Engineer: The target is a DRTGG domain protein from Bacteria candidate phyla.

Target sequence: MNKFTVETVKNLIPCKECYVVEPERCVSSICASDLMSEVLIIAQKDGIIVTNLLNIQTIRTAEMVEASAIVFVRGKKPTKEMVELAKKSGISIYVTDKGMFETCGMLYEKGLSMLI

Starting minibinder: GVKELAKFVKEVAPNADEETLEELMRLVFDKIVELQEESGGSAYLSDEDTRALKDMTRLLKRLKREAKKKNQ

A model of the two together, with the target as the first chain:
């Protein structure tokens, strides 16, 4: 299976690009959780975080684990402050209208594995 | 503060078991939350604090992975 990149996320799920940086950066894993203390512990570097938690805390946590991208589910858009932090941190942001289960199912079906 | 936490983590983490490493990660998370609350929920966090928190996170995740291998 070829590696996925930040650029290819839009081909894996129906989503909008809120902010895209380093489109060639590799993406090899997914961490789907609404509990950021859990994300901090288990997320892998260069992964995608999939979450309902539309909060500056999510961006901070993604920064600390060095995530490549965040996908916000259920159609909610990040605030300007969240986008500005993501820009400073080099993290791409996507939004999908799909819910958590369907989003994770689509990503898993396309070859992104769950965390061990 | 963050400097004190970083000193504590660097002192304790190299000899810590997996359970203790997870507790140190919780302390890092709690510090992140505390700093966000102190700034009124804004995105403000100094570059120095950001770097220190990232370094601690990277260190703890590496040591936790190493501890897990040795205990299997």
């Amino acid at each position: 299976m070829n590696k996925f990149t930040v650029e290819t996320v839009k081909n894996l799920i129906p989503c909008k690009e809120c902010y895209v940086v380093e489109p060639e950066r590799c993406v090899s894993s997914i961490c789907a959780s609404d509990l950021m203390s859990e994300v901090l512990i288990i997320a892998q570097k260069d992964g995608i975080i999939v979450t309902n938690l539309l909060n500056i805390q999510t961006i901070r946590t993604a920064e600390m684990v060095e995530a490549s991208a965040i996908v916000f589910v259920r159609g909610k858009k990040p605030t300007k402050e969240m986008v500005e932090l993501a820009k400073k941190s080099g993290i791409s942001i996507y939004v999908t209208d799909k819910g958590m289960f369907e989003t994770c199912g689509m990503l898993y079906e396309k070859g992104l594995s769950m965390l061990i | 503060g963050v400097k004190e936490l970083a000193k504590f983590v660097k002192e304790v983490a190299p000899n810590a078991d997996e359970e203790t490493l997870e507790e140190l990660m919780r302390l890092v998370f709690d510090k992140i939350v505390e700093l966000q609350e102190e700034s009124g929920g804004s995105a403000y966090l100094s570059d120095e604090d950001t770097r220190a928190l990232k370094d601690m996170t990277r260190l703890l995740k590496r040591l936790k992975r190493e501890a897990k291998k040795k205990n299997q």

Analyst: All structures and binding changes here are computational predictions, not observations.

Engineer: The first step makes the binder substitutions M25L, A52S and K64L. M25, in helix 2, rests against target L40 and I41. In helix 3, A52 has no steady contact and K64 grazes target I41. How does this compare with the start?

Analyst: It probably outperforms it, and becomes the parent sequence for further steps. L25 keeps only target I41, while S52 and L64 add no contacts. Binder E22 and R26 now meet target I41, and binder V28 reaches target L40. Helix 2 may sit better on this hydrophobic patch, though no single substitution can be credited.

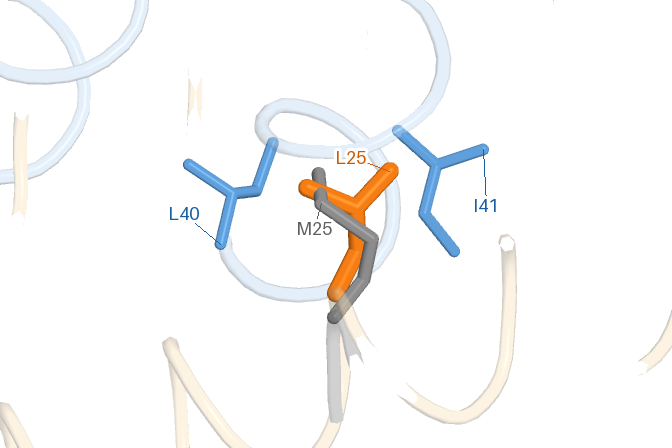
M25L beside target L40 and I41, with the old side chain gray, the new one orange and target residues blue. Only one of the repeated predictions is pictured each time, with dashes for its possible hydrogen bonds; the text counts only contacts that most of the models share.

Engineer: Do E22D, F29L and R58L affect binding? E22 touches target I41, F29 lies against target M36, S37, L40 and Q57, and R58 in helix 3 forms a salt bridge with target E66.

Analyst: They seem to: predicted binding weakens sharply, so the parent stays. No reliable bound arrangement emerges. Losing the aromatic ring or the charge pair could be responsible, but the effects aren't separated.

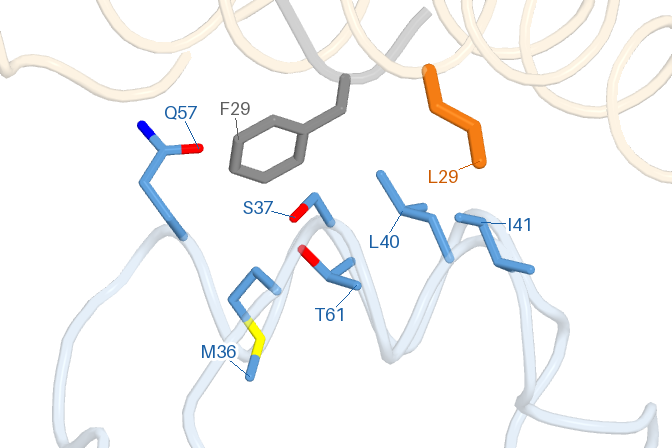
F29L among target M36, S37, L40 and Q57.

Engineer: What's the outcome of K54N, K61P and R65L in helix 3? K54 leans on target M64, K61 hydrogen-bonds to the backbone of target L40, I41 and A43, and R65 brushes target Q44.

Analyst: A large predicted reduction, and the step is dropped. The binder can't be placed with confidence. Proline cannot supply lysine's hydrogen bonds and may distort the helix, although the other substitutions could contribute.

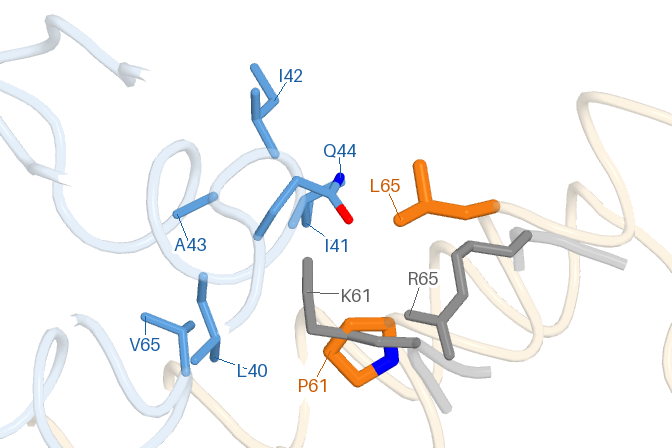
K61P and R65L overlaid on the parent's pose, near target L40, I41, A43 and Q44.

Engineer: How does K61E alone affect recognition? It replaces that same lysine bonded to the target backbone.

Analyst: Predicted recognition suffers greatly, so K61 stays. Again there is no dependable complex. Lysine's ammonium group can donate hydrogen bonds to backbone carbonyl oxygens, whereas glutamate cannot and probably repels them.

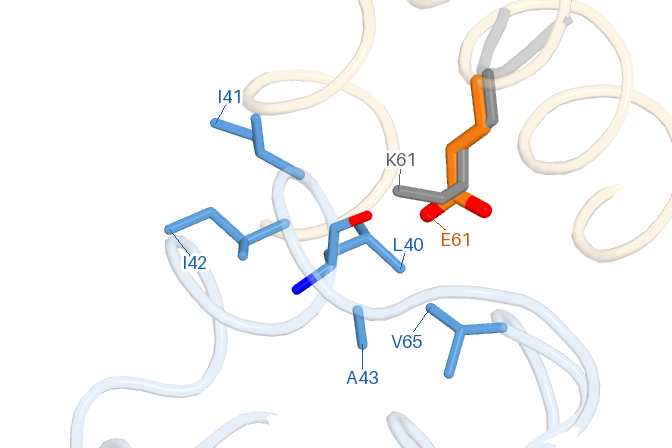
K61E overlaid on the parent's pose, near target L40, I41 and A43.

Engineer: Compare K54Y with the parent sequence, where the lysine lies against target M64.

Analyst: It probably underperforms the parent and isn't kept. Tyrosine retains target M64 and adds packing and a hydrogen bond with target E66. Binder L25 and K61 gain contacts too, so the contacts don't explain the decline.

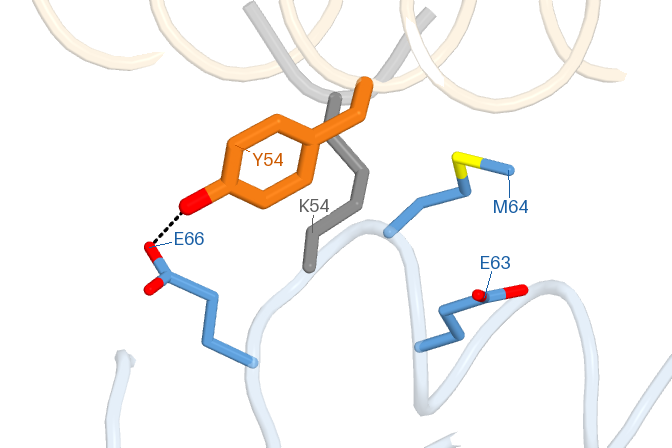
K54Y beside target E63, M64 and E66.

Engineer: Does E22K affect binding? This helix 2 glutamate rests on target I41.

Analyst: It seems to: predicted binding improves, and K22 joins the parent. It still touches target I41, while binder I32 gains target R60 and binder A43 gains target L85. Lysine's long hydrocarbon stem may suit the isoleucine, or the reversed charge may help.

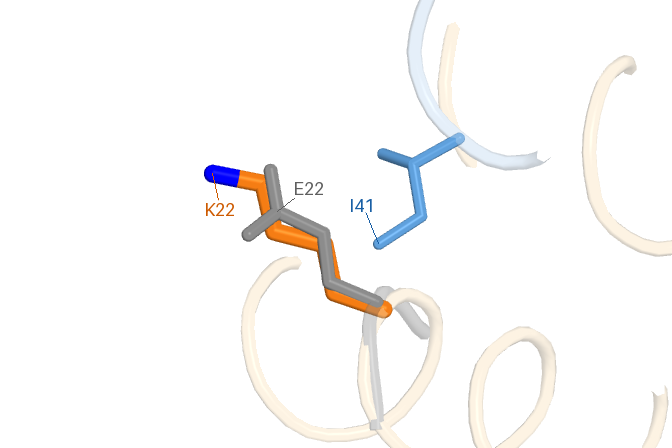
E22K next to target I41.

Engineer: What comes of F29Y? The phenylalanine currently touches target M36, S37 and Q57.

Analyst: No meaningful shift is predicted, so F29 stays. Tyrosine keeps target M36 and S37 and hydrogen-bonds to target Q57. The ring apparently does the same job, and the new bond may only repay the cost of taking the hydroxyl out of water.

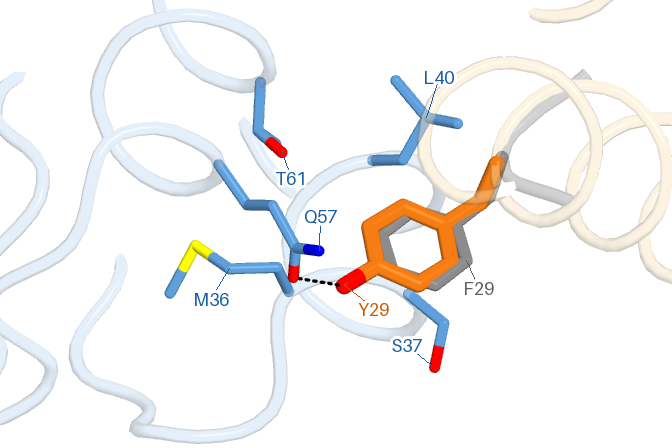
F29Y among target M36, S37 and Q57.

Engineer: Help me understand recognition with F29I, Y44F and D47E. F29 has those same contacts, Y44 in the loop grazes target R60, and D47 in helix 3 forms a salt bridge with target K88.

Analyst: Recognition is expected to suffer badly, and the parent stands. The binder has no convincing placement. Both steps that remove the ring at position 29 end this way, suggesting that its broad, flat face matters, though neither isolates it.

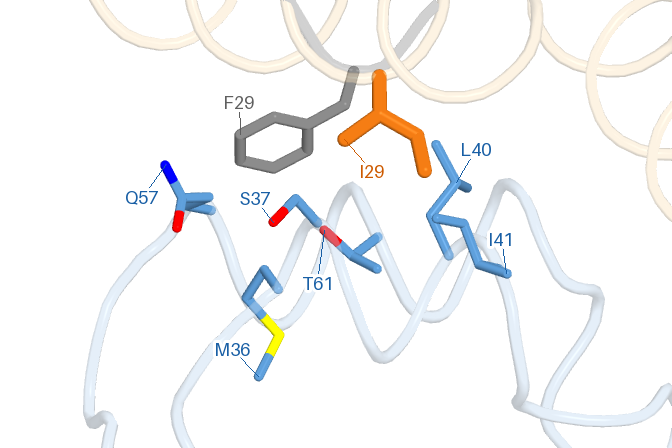
F29I overlaid on the parent's pose, near target M36, S37 and Q57.

Engineer: Evaluate T50V against the parent. This helix 3 threonine only skims target E63 and M64.

Analyst: It probably matches the parent and isn't adopted. Valine lightly touches target R60, E63 and M64. The two side chains are similar in size, and the hydroxyl seems dispensable at this edge.

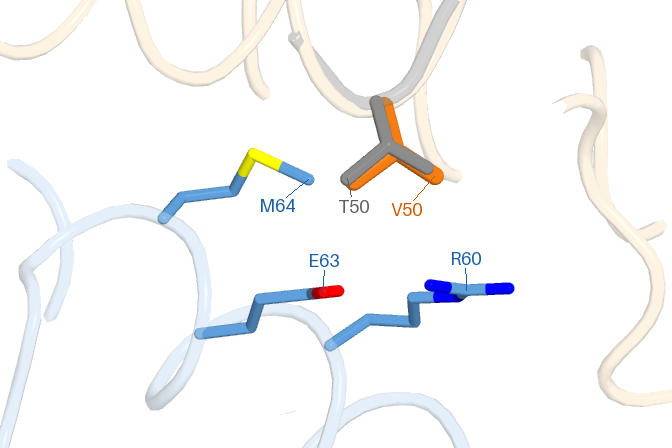
T50V near target R60, E63 and M64.

Engineer: Tell me whether E11S, L45M and K68R affect binding. L45, in the loop, lies against target R60. E11 in helix 1 and K68 in helix 3 make no lasting contact.

Analyst: They seem to: computed binding improves, and all three carry forward. M45 stays on target R60, R68 just reaches target I116, and S11 remains uninvolved. Binder K54 trades target M64 for E66, and binder A43 loses target L85. Flexible methionine might fit better along the arginine, but the contacts single out no cause.

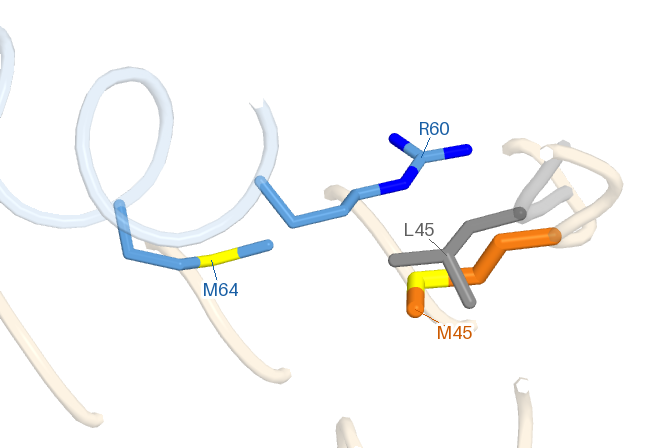
L45M beside target R60 and M64.

Engineer: What's the outcome of Q36M, M45Y and T57Y? Q36 in helix 2 touches target I56, M45 meets target R60, and T57 in helix 3 meets target M64.

Analyst: A large reduction in predicted binding, so none is kept. M36 adds target Q57 and R60, and Y45 keeps target R60. Y57 spreads over target L40, M64 and V65, hydrogen-bonding to that leucine's backbone. However, binder R26 and V28 lose their packing, and binder A43 loses its backbone bond to target E81. The added bulk may pry existing contacts apart.

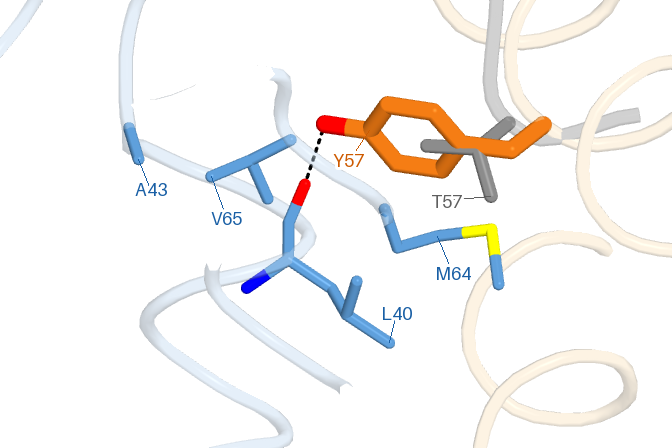
T57Y among target L40, A43, M64 and V65.

Engineer: How does recognition fare with S42A, T50V and L53F? S42 in the loop brushes target I56 and E81, T50 skims target R60, E63 and M64, and L53 in helix 3 sits on target M64.

Analyst: Modelled recognition suffers, and the parent is retained. A42 makes no steady contact, V50 keeps its light ones, and F53 stays on target M64. Binder K54 regains that methionine, but binder V28 loses target L40. T50V was neutral earlier, so the other two are likelier causes.

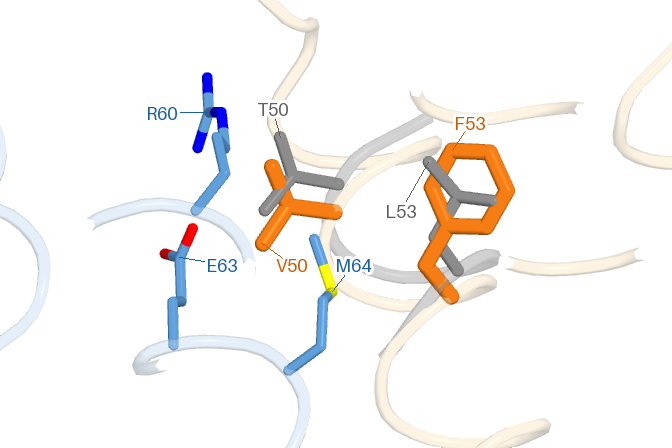
T50V and L53F near target R60, E63 and M64.

Engineer: How does L53F alone compare, replacing just that leucine on target M64?

Analyst: It probably underperforms the parent, so L53 stays. The ring still meets target M64, but binder V28, K54 and T57 lose target L40, E66 and M64, respectively. A larger, stiffer side chain may hold its neighbours away from the surface.

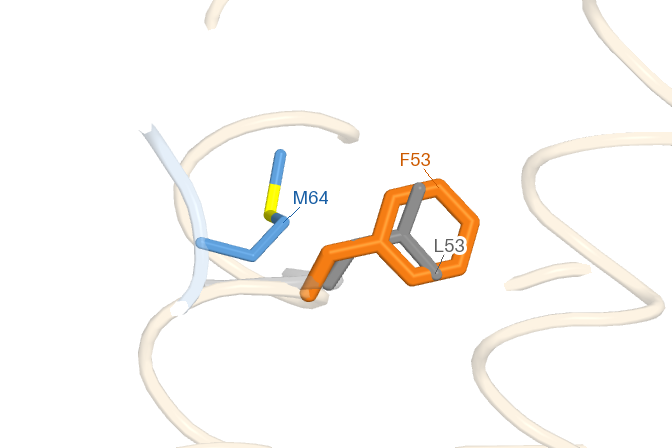
L53F against target M64.

Engineer: Do R26I, S42D and A43G change binding? R26 rests on target I41, and S42 grazes target I56 and E81. Binder A43, in the loop, nestles against those two, and its backbone hydrogen-bonds to target R60 and E81.

Analyst: They seem to: predicted binding weakens, and they are set aside. I26 keeps target I41, D42 has no steady partner, and G43 retains only the bond to target R60. Glycine removes a methyl group and may loosen the loop, while aspartate could be repelled by target E81.

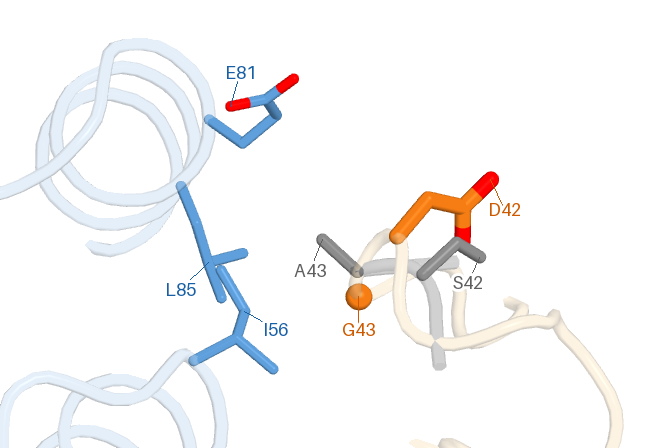
A43G and S42D near target I56, E81 and L85.

Engineer: What results from R26Q, I32Y and L53W? In helix 2, R26 touches target I41 and I32 touches target R60, while L53 in helix 3 meets target M64.

Analyst: A steep predicted reduction, leaving the parent unchanged. Q26 only brushes target S37 and L40, Y32 hydrogen-bonds to target E63, and both new rings press on target M64. The binder shifts, its F29 exchanging target M36 and S37 for L40 and R60. Crowding around the methionine plausibly displaces it.

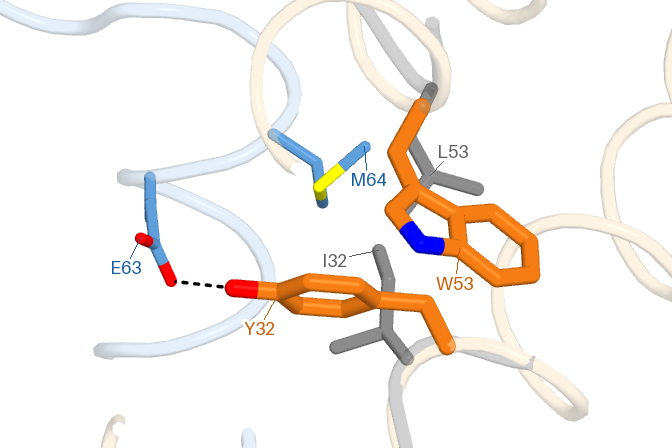
I32Y and L53W near target E63 and M64, with the old binder overlaid on the new pose.

Engineer: I wonder how R26L, S42T and L53Y affect recognition. R26 lies on target I41, S42 skims target I56 and E81, and L53 contacts target M64.

Analyst: Predicted recognition suffers severely, so the step is discarded. L26 touches target S37 and I41, T42 grazes target E81, and Y53 stays on target M64. Despite gains elsewhere, binder V28 loses target L40, as with every aromatic tried at position 53. That suggests excess bulk again, without clearing the other substitutions.

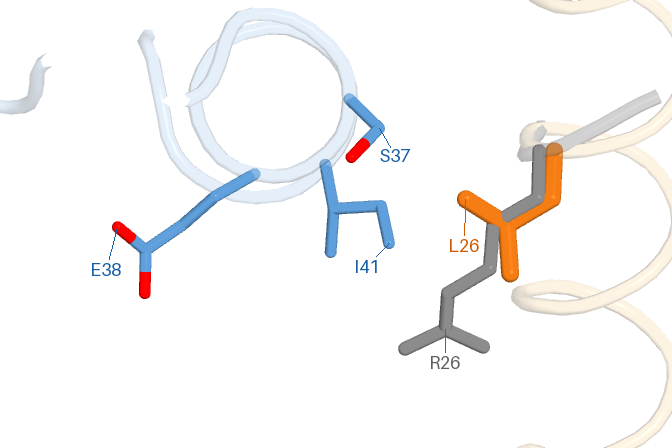
R26L beside target S37, E38 and I41.

Engineer: Evaluate L25R against the parent, whose leucine rests on target I41.

Analyst: It probably underperforms by a wide margin, and L25 stays. No trustworthy bound structure emerges. Arginine likely pushes a charge against a hydrophobic patch that can't compensate for the water it loses.

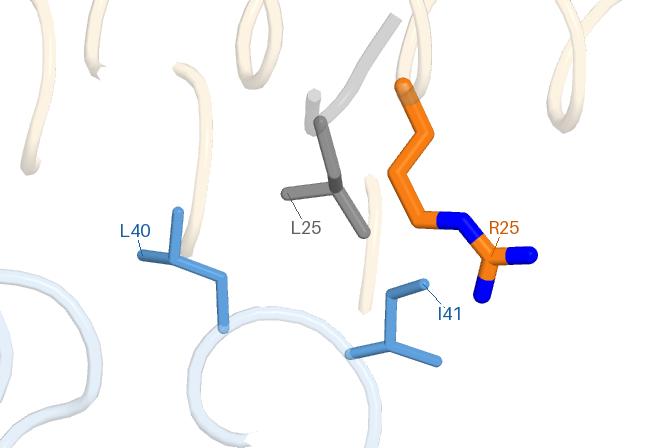
L25R beside target L40 and I41.

Engineer: Does I32L affect binding? The isoleucine leans on target R60.

Analyst: It doesn't appear to in the predictions, so I32 stays. Leucine meets target M64 and makes a backbone hydrogen bond with target Q57, while other contacts reshuffle. An equally sized hydrophobic side chain seems to serve as well.

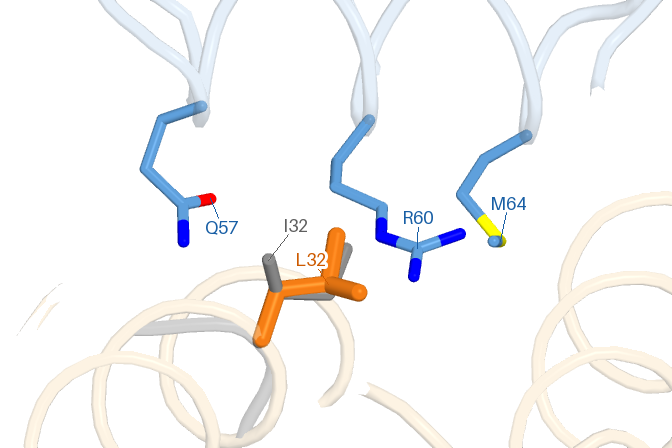
I32L among target Q57, R60 and M64.

Engineer: Which design is best overall?

Analyst: The one carrying E11S, E22K, M25L, L45M, A52S, K64L and K68R, which is predicted to bind far better than the start.

Final sequence: GVKELAKFVKSVAPNADEETLKELLRLVFDKIVELQEESGGSAYMSDEDTRSLKDMTRLLKRLLREARKKNQ

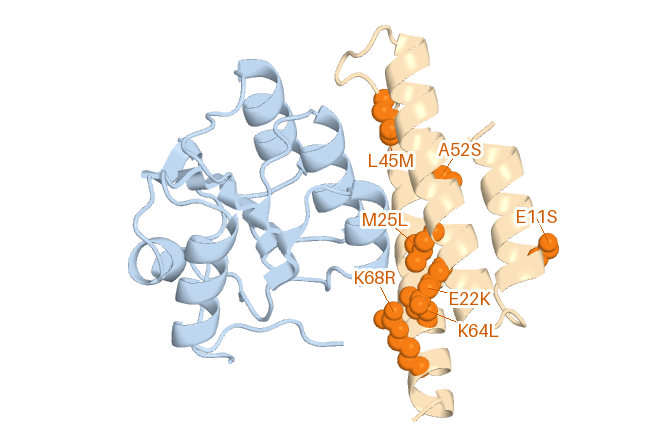
The final complex, with the target pale blue, the binder pale orange and side chains that differ from the start as orange spheres.

Engineer: What does this target want from a binder?

Analyst: On helix 2, the predictions favor nonpolar packing around target L40 and I41, from binder L25 and V28, flanked by K22 and R26. They suggest an aromatic ring at position 29, against target M36, S37 and Q57, and accept isoleucine or leucine at 32. In the loop, the favored design has alanine at 43, its backbone bonded to target R60 and E81, and methionine at 45.

On helix 3, they favor leucine at 53 on target M64 and lysine at 61 donating hydrogen bonds to the target backbone, with binder K54 and R58 beside the acidic target E66. They argue against arginine at 25, glutamate at 61, aromatics at 53 and tyrosine at 54, even where a larger side chain adds contacts.